Designing a nanobody against a CoA-binding domain

A tyrosine on a helix, directly after a loop arginine, was the landmark of this site on a CoA-binding domain-containing protein from Bacteroidota. The binder was a 120-residue nanobody. All structures and binding outcomes here came from computation, and none was measured.

Target sequence: MMKKTLVLGASDNPARYSYLAIKKLVAHQHPVVAVGRKNTKVGDINIYKDHVAEGGIDTVTLYLNPKNQVEYYDYILNLKPKRIIFNPGTENDHLIAKAKENNIETIIGCTLVMLSTGQY

Starting nanobody: EVQLVESGGGVVQPGGSLRLSCAASGFTSDFYLMSWVRQAPGKGPEWVSSIDYNSGNTYYADSVKGRFTISRDNSKNTLYLQMNSLRPEDTALYYCARELFNDDDIFAKSSQGTLVTVSS

This is the structural model for those sequences.
Amino acid sequence: MMKKTLVLGASDNPARYSYLAIKKLVAHQHPVVAVGRKNTKVGDINIYKDHVAEGGIDTVTLYLNPKNQVEYYDYILNLKPKRIIFNPGTENDHLIAKAKENNIETIIGCTLVMLSTGQY
Amino acid sequence: EVQLVESGGGVVQPGGSLRLSCAASGFTSDFYLMSWVRQAPGKGPEWVSSIDYNSGNTYYADSVKGRFTISRDNSKNTLYLQMNSLRPEDTALYYCARELFNDDDIFAKSSQGTLVTVSS
């Protein structure tokens, strides 16, 4: 089943897990929207600096530390995703609480592992 | 406790070769994206190469492509950097790092590193 995914904290640097996440999500045939610090690309996927308005986001996967998540709280909640995945080092009790208030599932886990094990 | 210990540096003539080792303890390195970083005298740190946990996908800075090869021996929990066709501009302190999942920098040195000097 395809799950349209926002990769938040996306990077074109292959030394970053967000880069690998974009590559693996595409390989698993999930539609990908990517937002990061600069306008750039990973393969055919554009990374946007701006908070692009996309409908139908199923999953937000976070690659931002908690401090850098603050500017995205309203953006994430307004997307109304079904779930938010907090990869290691991104766990944020404040955002988890806000997500729960808005009936958004929160997962503390690793997107790359979930994809590799069929648990995505 | 997570520890990374580099070895294999030394003095070599231009065109020469060296193989660096990074022994990991306190974690299983084959579950992580691992990187080599170098810092030349008087300069900031520069990413050199990475290997992902997905059985050897490898990535290189443009300045070292075709000359350096990153590899990993999971039975020894050890990361390697084979450096061929060495140039004076490769002179630097080399260290390895475990990549972080969030957007924090890995460039903060957590080990002594191993010094490579390329001079005639």

Numbering ran sequentially along each chain, without an antibody scheme. The landmark, target Y17, initially touched binder L33, Y53, E99 and F101, while target R16 formed a salt bridge with binder E99. Binder N102, D103 and D104 reached the loop around target N65. Each round altered the best design so far, called the parent sequence, and was judged against it.

In round 1, when the binder carried N102F, its predicted affinity fell sharply. The asparagine had rested against target N65 and G89 and hydrogen-bonded to the G89 backbone. Phenylalanine's larger side chain cannot make that bond, a plausible cause, although the variant could not be placed reliably.

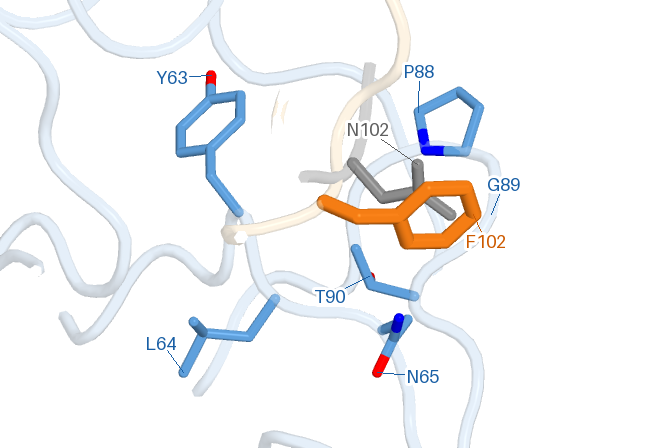
Binder change N102F, with the old side chain gray, the new one orange, and target residues including N65, P88 and G89 blue. Throughout, dashed lines are the polar contacts of just the one model drawn; the description keeps to bonds found in a majority of the models.

Round 2 checked L33I+F101K+D103E in silico, and it looked like a severe downgrade. Binder L33 and F101 had lain against target Y17, and D103 had bonded to target R37, Y63, N65 and N68. No trustworthy complex emerged, and the blame could not be divided among the changes.

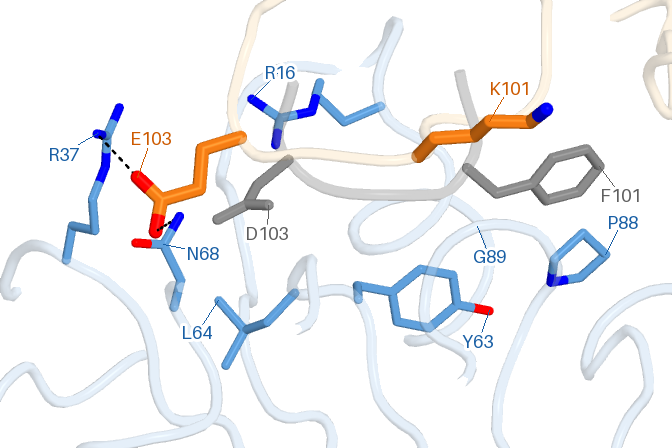
Binder changes D103E and F101K near target R16, R37, N68 and P88.

Per the model, L100G+N102F+D103E in round 3 probably impaired recognition greatly. Binder L100 had only grazed target R16 and Y17, whereas N102 and D103 had supplied hydrogen bonds. The new geometry was uncertain, but N102F had already been damaging alone.

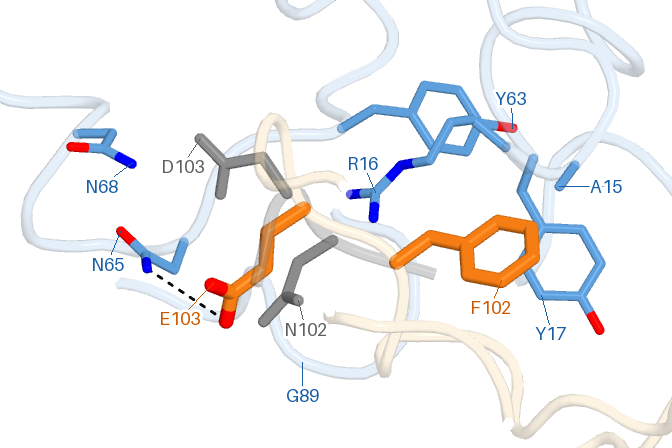
Binder changes N102F and D103E near target R16, N65, N68 and G89.

Set against the parent sequence in round 4, L100A was predicted to outperform it. Alanine, like leucine, hardly reached target R16 and Y17. Elsewhere, binder E99 and D103 lost their salt bridges to target R16 and R37, and binder F101 left target C110. The contacts did not explain the gain. L100A was carried forward.

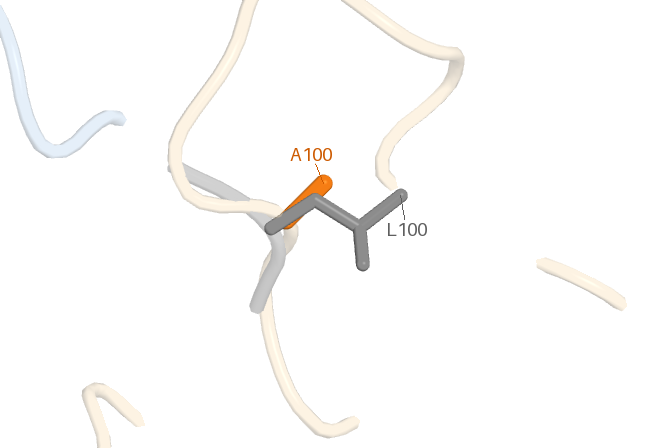
Binder change L100A, with no target residue near enough to draw.

The D105E variant of round 5 showed essentially unchanged computed binding. Both acids merely brushed target R16, so the extra length apparently mattered little. The parent sequence kept D105.

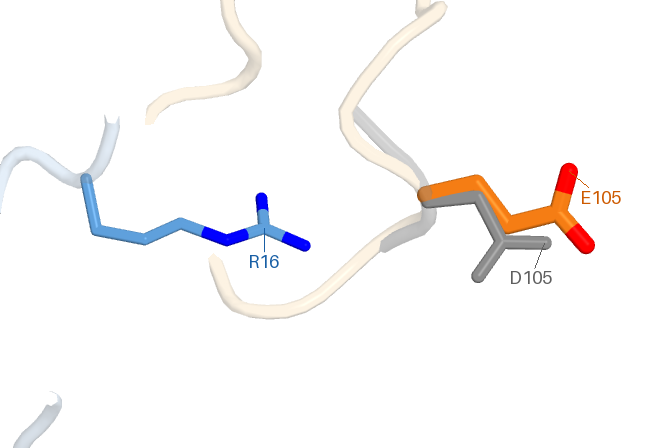
Binder change D105E beside target R16.

With F101L in round 6, the binder's expected affinity dropped steeply. Phenylalanine had nestled against target Y17 and P88, and the leucine variant found no dependable placement. Flat rings pack well against tyrosine and proline, so hydrophobicity alone may have been insufficient here.

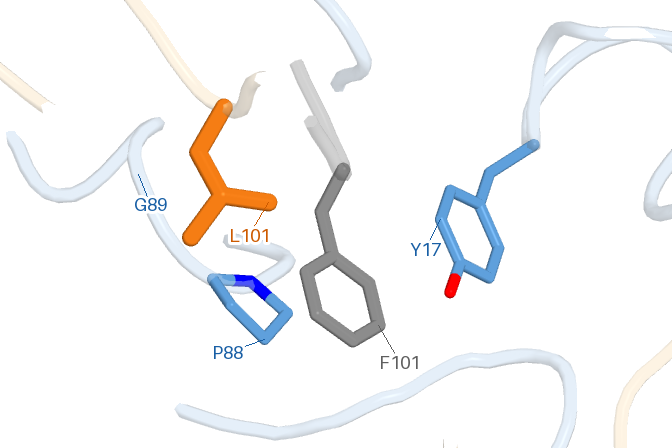
Binder change F101L, laid onto the earlier design's pose, near target Y17, P88 and G89.

Tested computationally in round 7, L33I+E99I+F101H looked like a major upgrade. Binder I33 kept leucine's packing against target Y17 and L20 and its backbone hydrogen bond to Y17, but gave up target A15 and R16. Binder E99 had by then touched only target A15, whereas I99 lay against Y17 and bonded to it through the backbone. Binder H101 preserved the ring contacts with target Y17 and P88.

A snugger enclosure of the tyrosine was a reasonable interpretation, though this round could not apportion credit. All three changes joined L100A in the parent sequence.

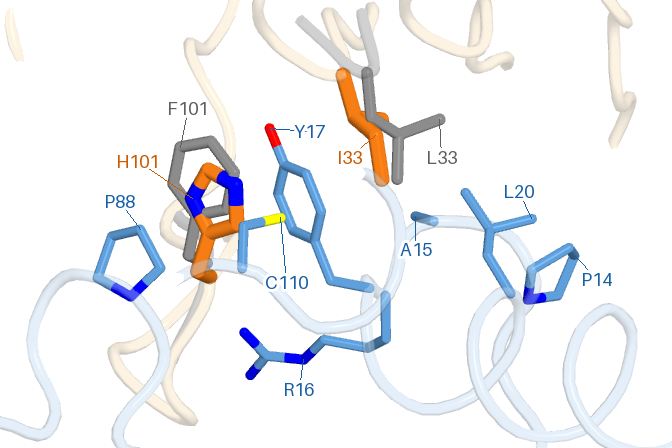
Binder changes L33I and F101H near target R16, Y17, L20 and P88.

According to the model, I106E in round 8 probably harmed recognition badly. Isoleucine had leaned on target R16, but glutamate scarcely met target N13 or R16. Binder Y53 also lost target Y17, and binder D103 lost its backbone hydrogen bond to R16. An opposite charge near the arginine seemed a poor substitute for packing.

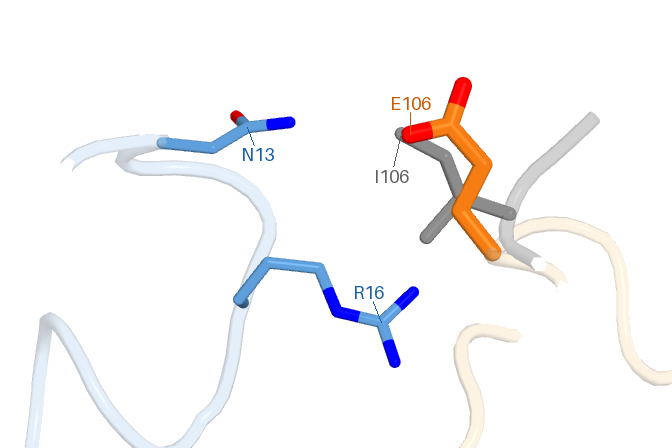
Binder change I106E beside target N13 and R16.

In round 9, S50K+Y53F+D105F ranked far below the parent sequence in prediction. Binder S50 had touched target A15, Y53 had met target Y17 and L112, and D105 had been peripheral. A long lysine might have crowded A15, but without a credible structure that remained a guess.

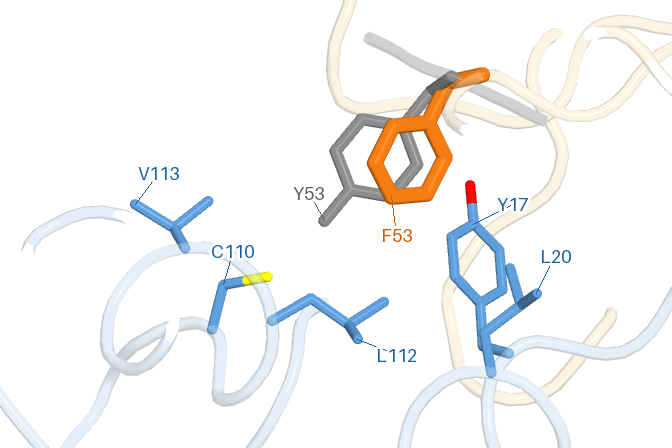
Binder change Y53F near target Y17, L20 and L112.

The Y53L variant of round 10 showed about the same modelled binding. Leucine retained the contacts with target Y17 and L112, and binder I33 gained one with target R16. Nonpolar bulk apparently sufficed at this position, with no need for a ring. The parent sequence kept Y53.

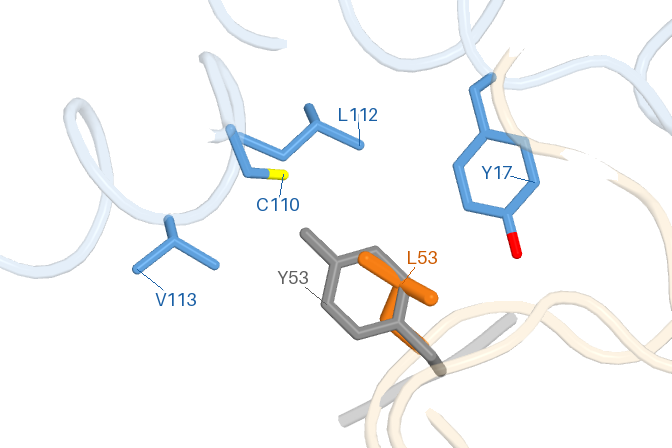
Binder change Y53L near target Y17, L112 and V113.

When the binder carried H101P+N102F+D103E in round 11, its predicted affinity plunged. The original stretch had run from target Y17 and P88 to target N65 and N68, making hydrogen bonds along the way. Proline could have distorted it, but the complex was unresolved and the harmful N102F was also present.

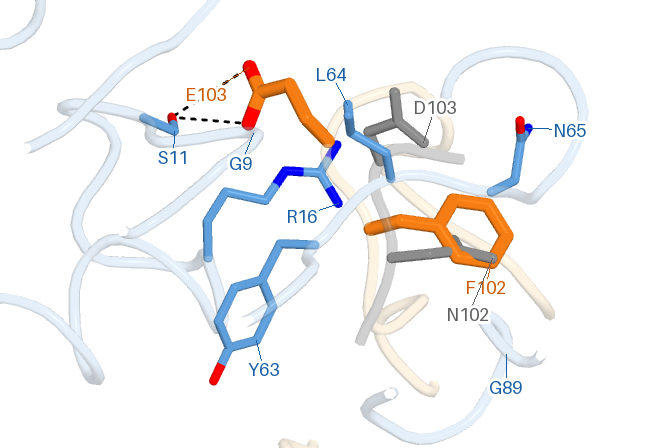
Binder changes D103E and N102F near target R16, Y63, N65 and G89.

Round 12 checked D103E alone in silico, and it looked like a large downgrade. Aspartate had made backbone hydrogen bonds to target R16 and Y63 and further bonds to target N65 and N68. Glutamate still touched target L64 and bonded to N68 and the N65 backbone, but lost the other bonds. Binder S50 and Y53 also slipped off target A15 and Y17, respectively. Since the charge was unchanged, the extra methylene probably spoiled a close fit.

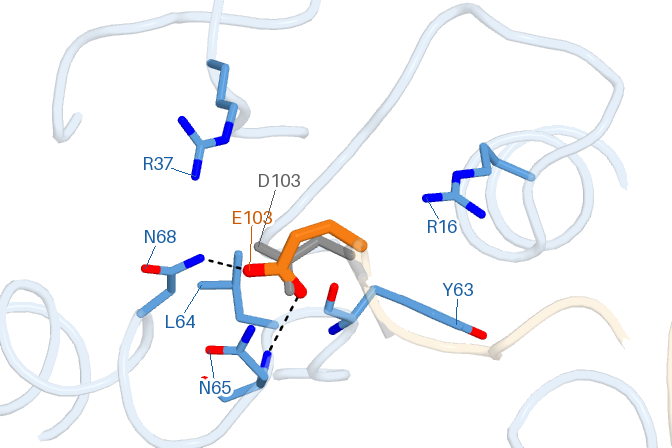
Binder change D103E among target R16, Y63, L64, N65 and N68.

Per the model, I106D in round 13 probably impaired recognition. Aspartate kept the packing against target R16 and added a salt bridge, while binder F31 gained target C110. However, binder W47 and S50 lost target A15, and binder D103 lost its backbone bond to R16. Those losses seemed to outweigh the new charge pair.

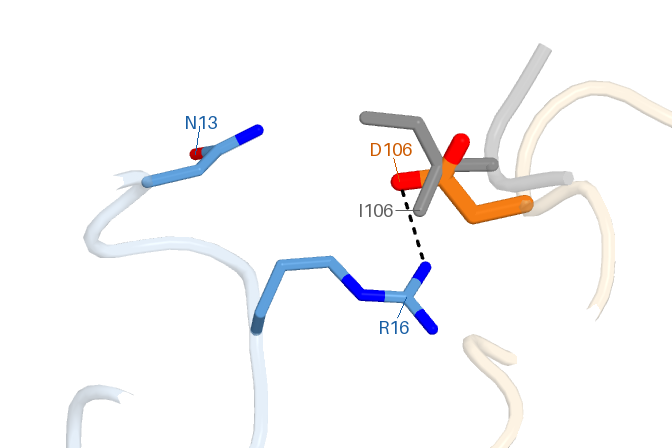
Binder change I106D beside target N13 and R16.

Compared with the parent sequence, Y53V+H101I+N102W in round 14 was predicted to underperform heavily. The changes removed rings from around target Y17 and put a bulky indole where asparagine had bonded to target G89. Either could have hurt, and no reliable arrangement was available to distinguish them.

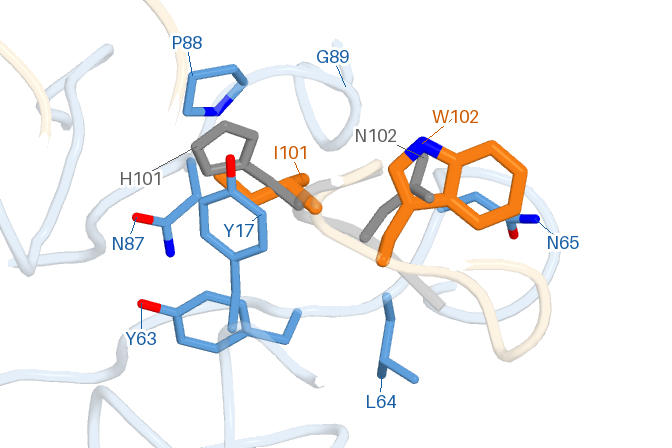
Binder changes N102W and H101I near target Y17, N65, P88 and G89.

The D103S variant of round 15 showed greatly reduced computed binding. Serine only skimmed target R16, abandoning the network with target Y63, L64, N65 and N68, and binder D104 lost its backbone bond to R16. Together with D103E, this suggested that the site needed both a carboxylate and aspartate's particular reach.

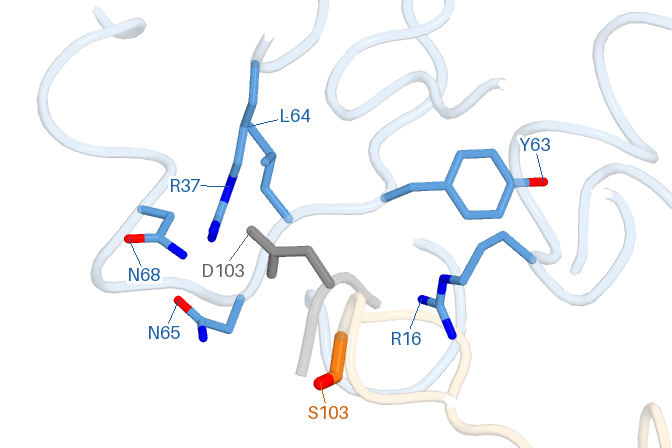
Binder change D103S near target R16, Y63, N65 and N68.

With H101Y+N102P+D103E in round 16, expected affinity fell a long way. The parent's contacts with target Y17, P88, G89 and N65 gave way to an uncertain placement. Tyrosine kept a ring at binder position 101, but could not be judged alongside a backbone-restricting proline and the damaging D103E.

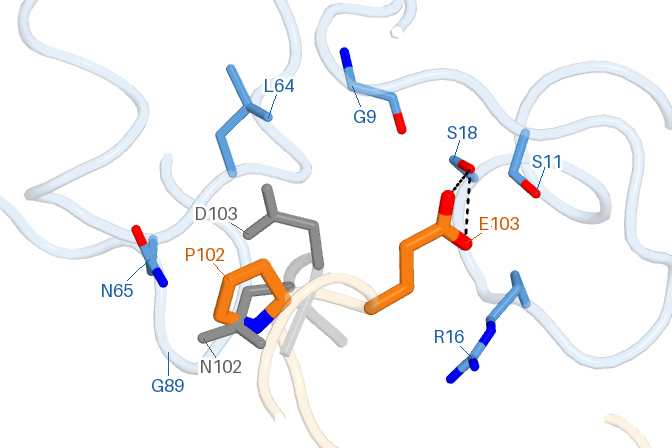
Binder changes D103E and N102P near target R16, L64, N65 and G89.

Evaluated computationally in round 17, Y53W+H101K+I106E looked like a steep downgrade. Binder Y53 and H101 had flanked target Y17, and I106 had met target R16. The new contacts could not be established, and I106E had been costly alone, so little was learned about its companions.

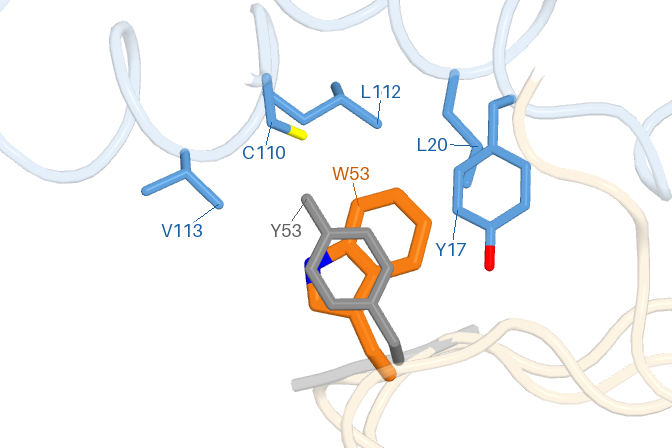
Binder change Y53W, laid onto the earlier design's pose, near target Y17, L20 and L112.

By the model's estimate, Y53F+D104S+I106T in round 18 probably weakened recognition. Binder F53 held on to target Y17 and L112. Binder S104 kept the backbone bond to target R16 but lost the bond to target N65, and binder T106 made no lasting contact. Binder W47 and S50 left target A15, and D103 lost its bond to R16. New hydrogen bonds from binder N54 to target K24 and S116, and binder F31 reaching target P88, apparently did not compensate.

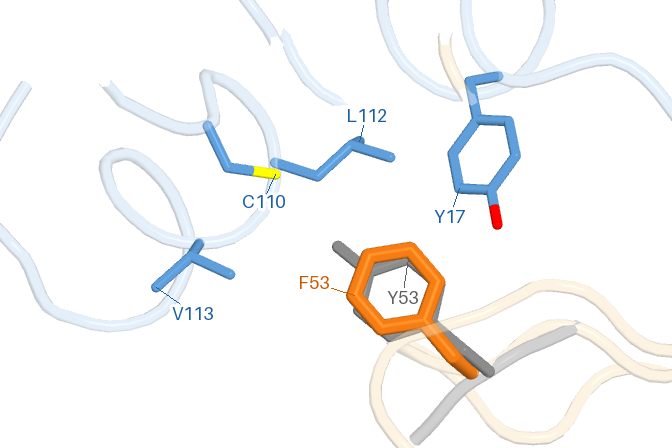
Binder change Y53F near target Y17, C110 and L112.

In round 19, the reversion I99E stood far below the parent sequence in prediction. Glutamate formed a salt bridge with target R16 and still touched target Y17, but lacked isoleucine's backbone hydrogen bond to that tyrosine. This isolated I99 as important in this background, perhaps because a nonpolar side chain seated the backbone better and avoided burying a charge.

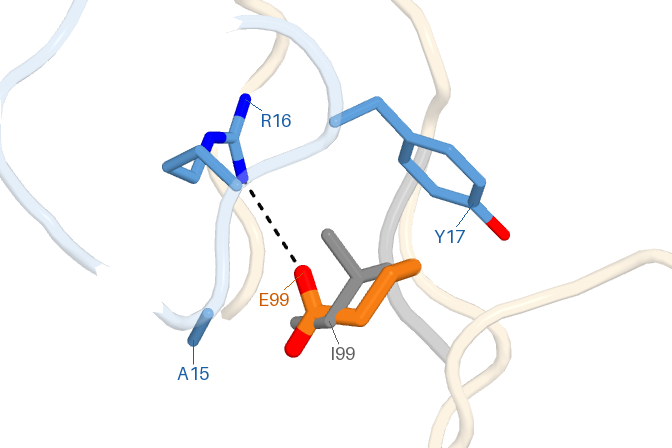
Binder change I99E near target A15, R16 and Y17.

The best design overall was the one from round 7, carrying L33I+E99I+L100A+F101H. It was predicted to bind far better than the start, with moderate confidence in its modelled interface.

Final nanobody: EVQLVESGGGVVQPGGSLRLSCAASGFTSDFYIMSWVRQAPGKGPEWVSSIDYNSGNTYYADSVKGRFTISRDNSKNTLYLQMNSLRPEDTALYYCARIAHNDDDIFAKSSQGTLVTVSS

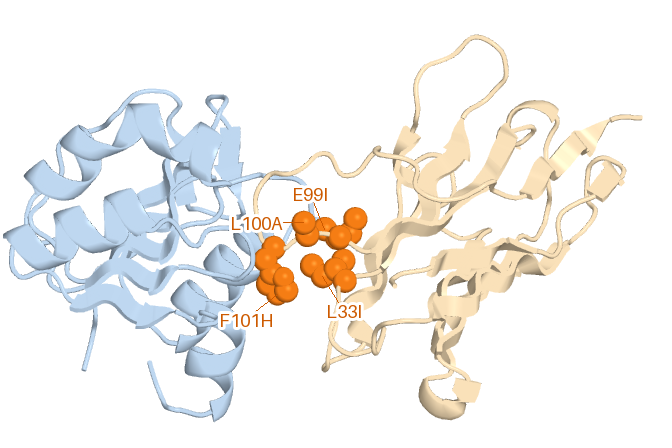
The whole final complex, with the target pale blue, the binder pale orange and side chains differing from the start as orange spheres.

The predictions favored a binder that surrounded target Y17 with I33, Y53, I99 and H101. Position 99 preferred isoleucine to glutamate, position 101 appeared to want a ring such as histidine or phenylalanine, and position 53 accepted leucine as readily as tyrosine. Alanine was favored over leucine at binder position 100 for no evident reason, while position 105 tolerated either acid.

Around target N65, N68 and G89, the predictions favored short polar side chains, especially binder N102 and D103, with D104 bonding alongside. They also favored nonpolar I106 against target R16, with binder W47, S50 and Y59 covering target P14 and A15. The changes to avoid were a bulky ring at binder position 102, a longer or shorter side chain at 103, leucine at 101, and acids at 99 or 106, which lowered predicted binding even when they formed a salt bridge with the target's arginine.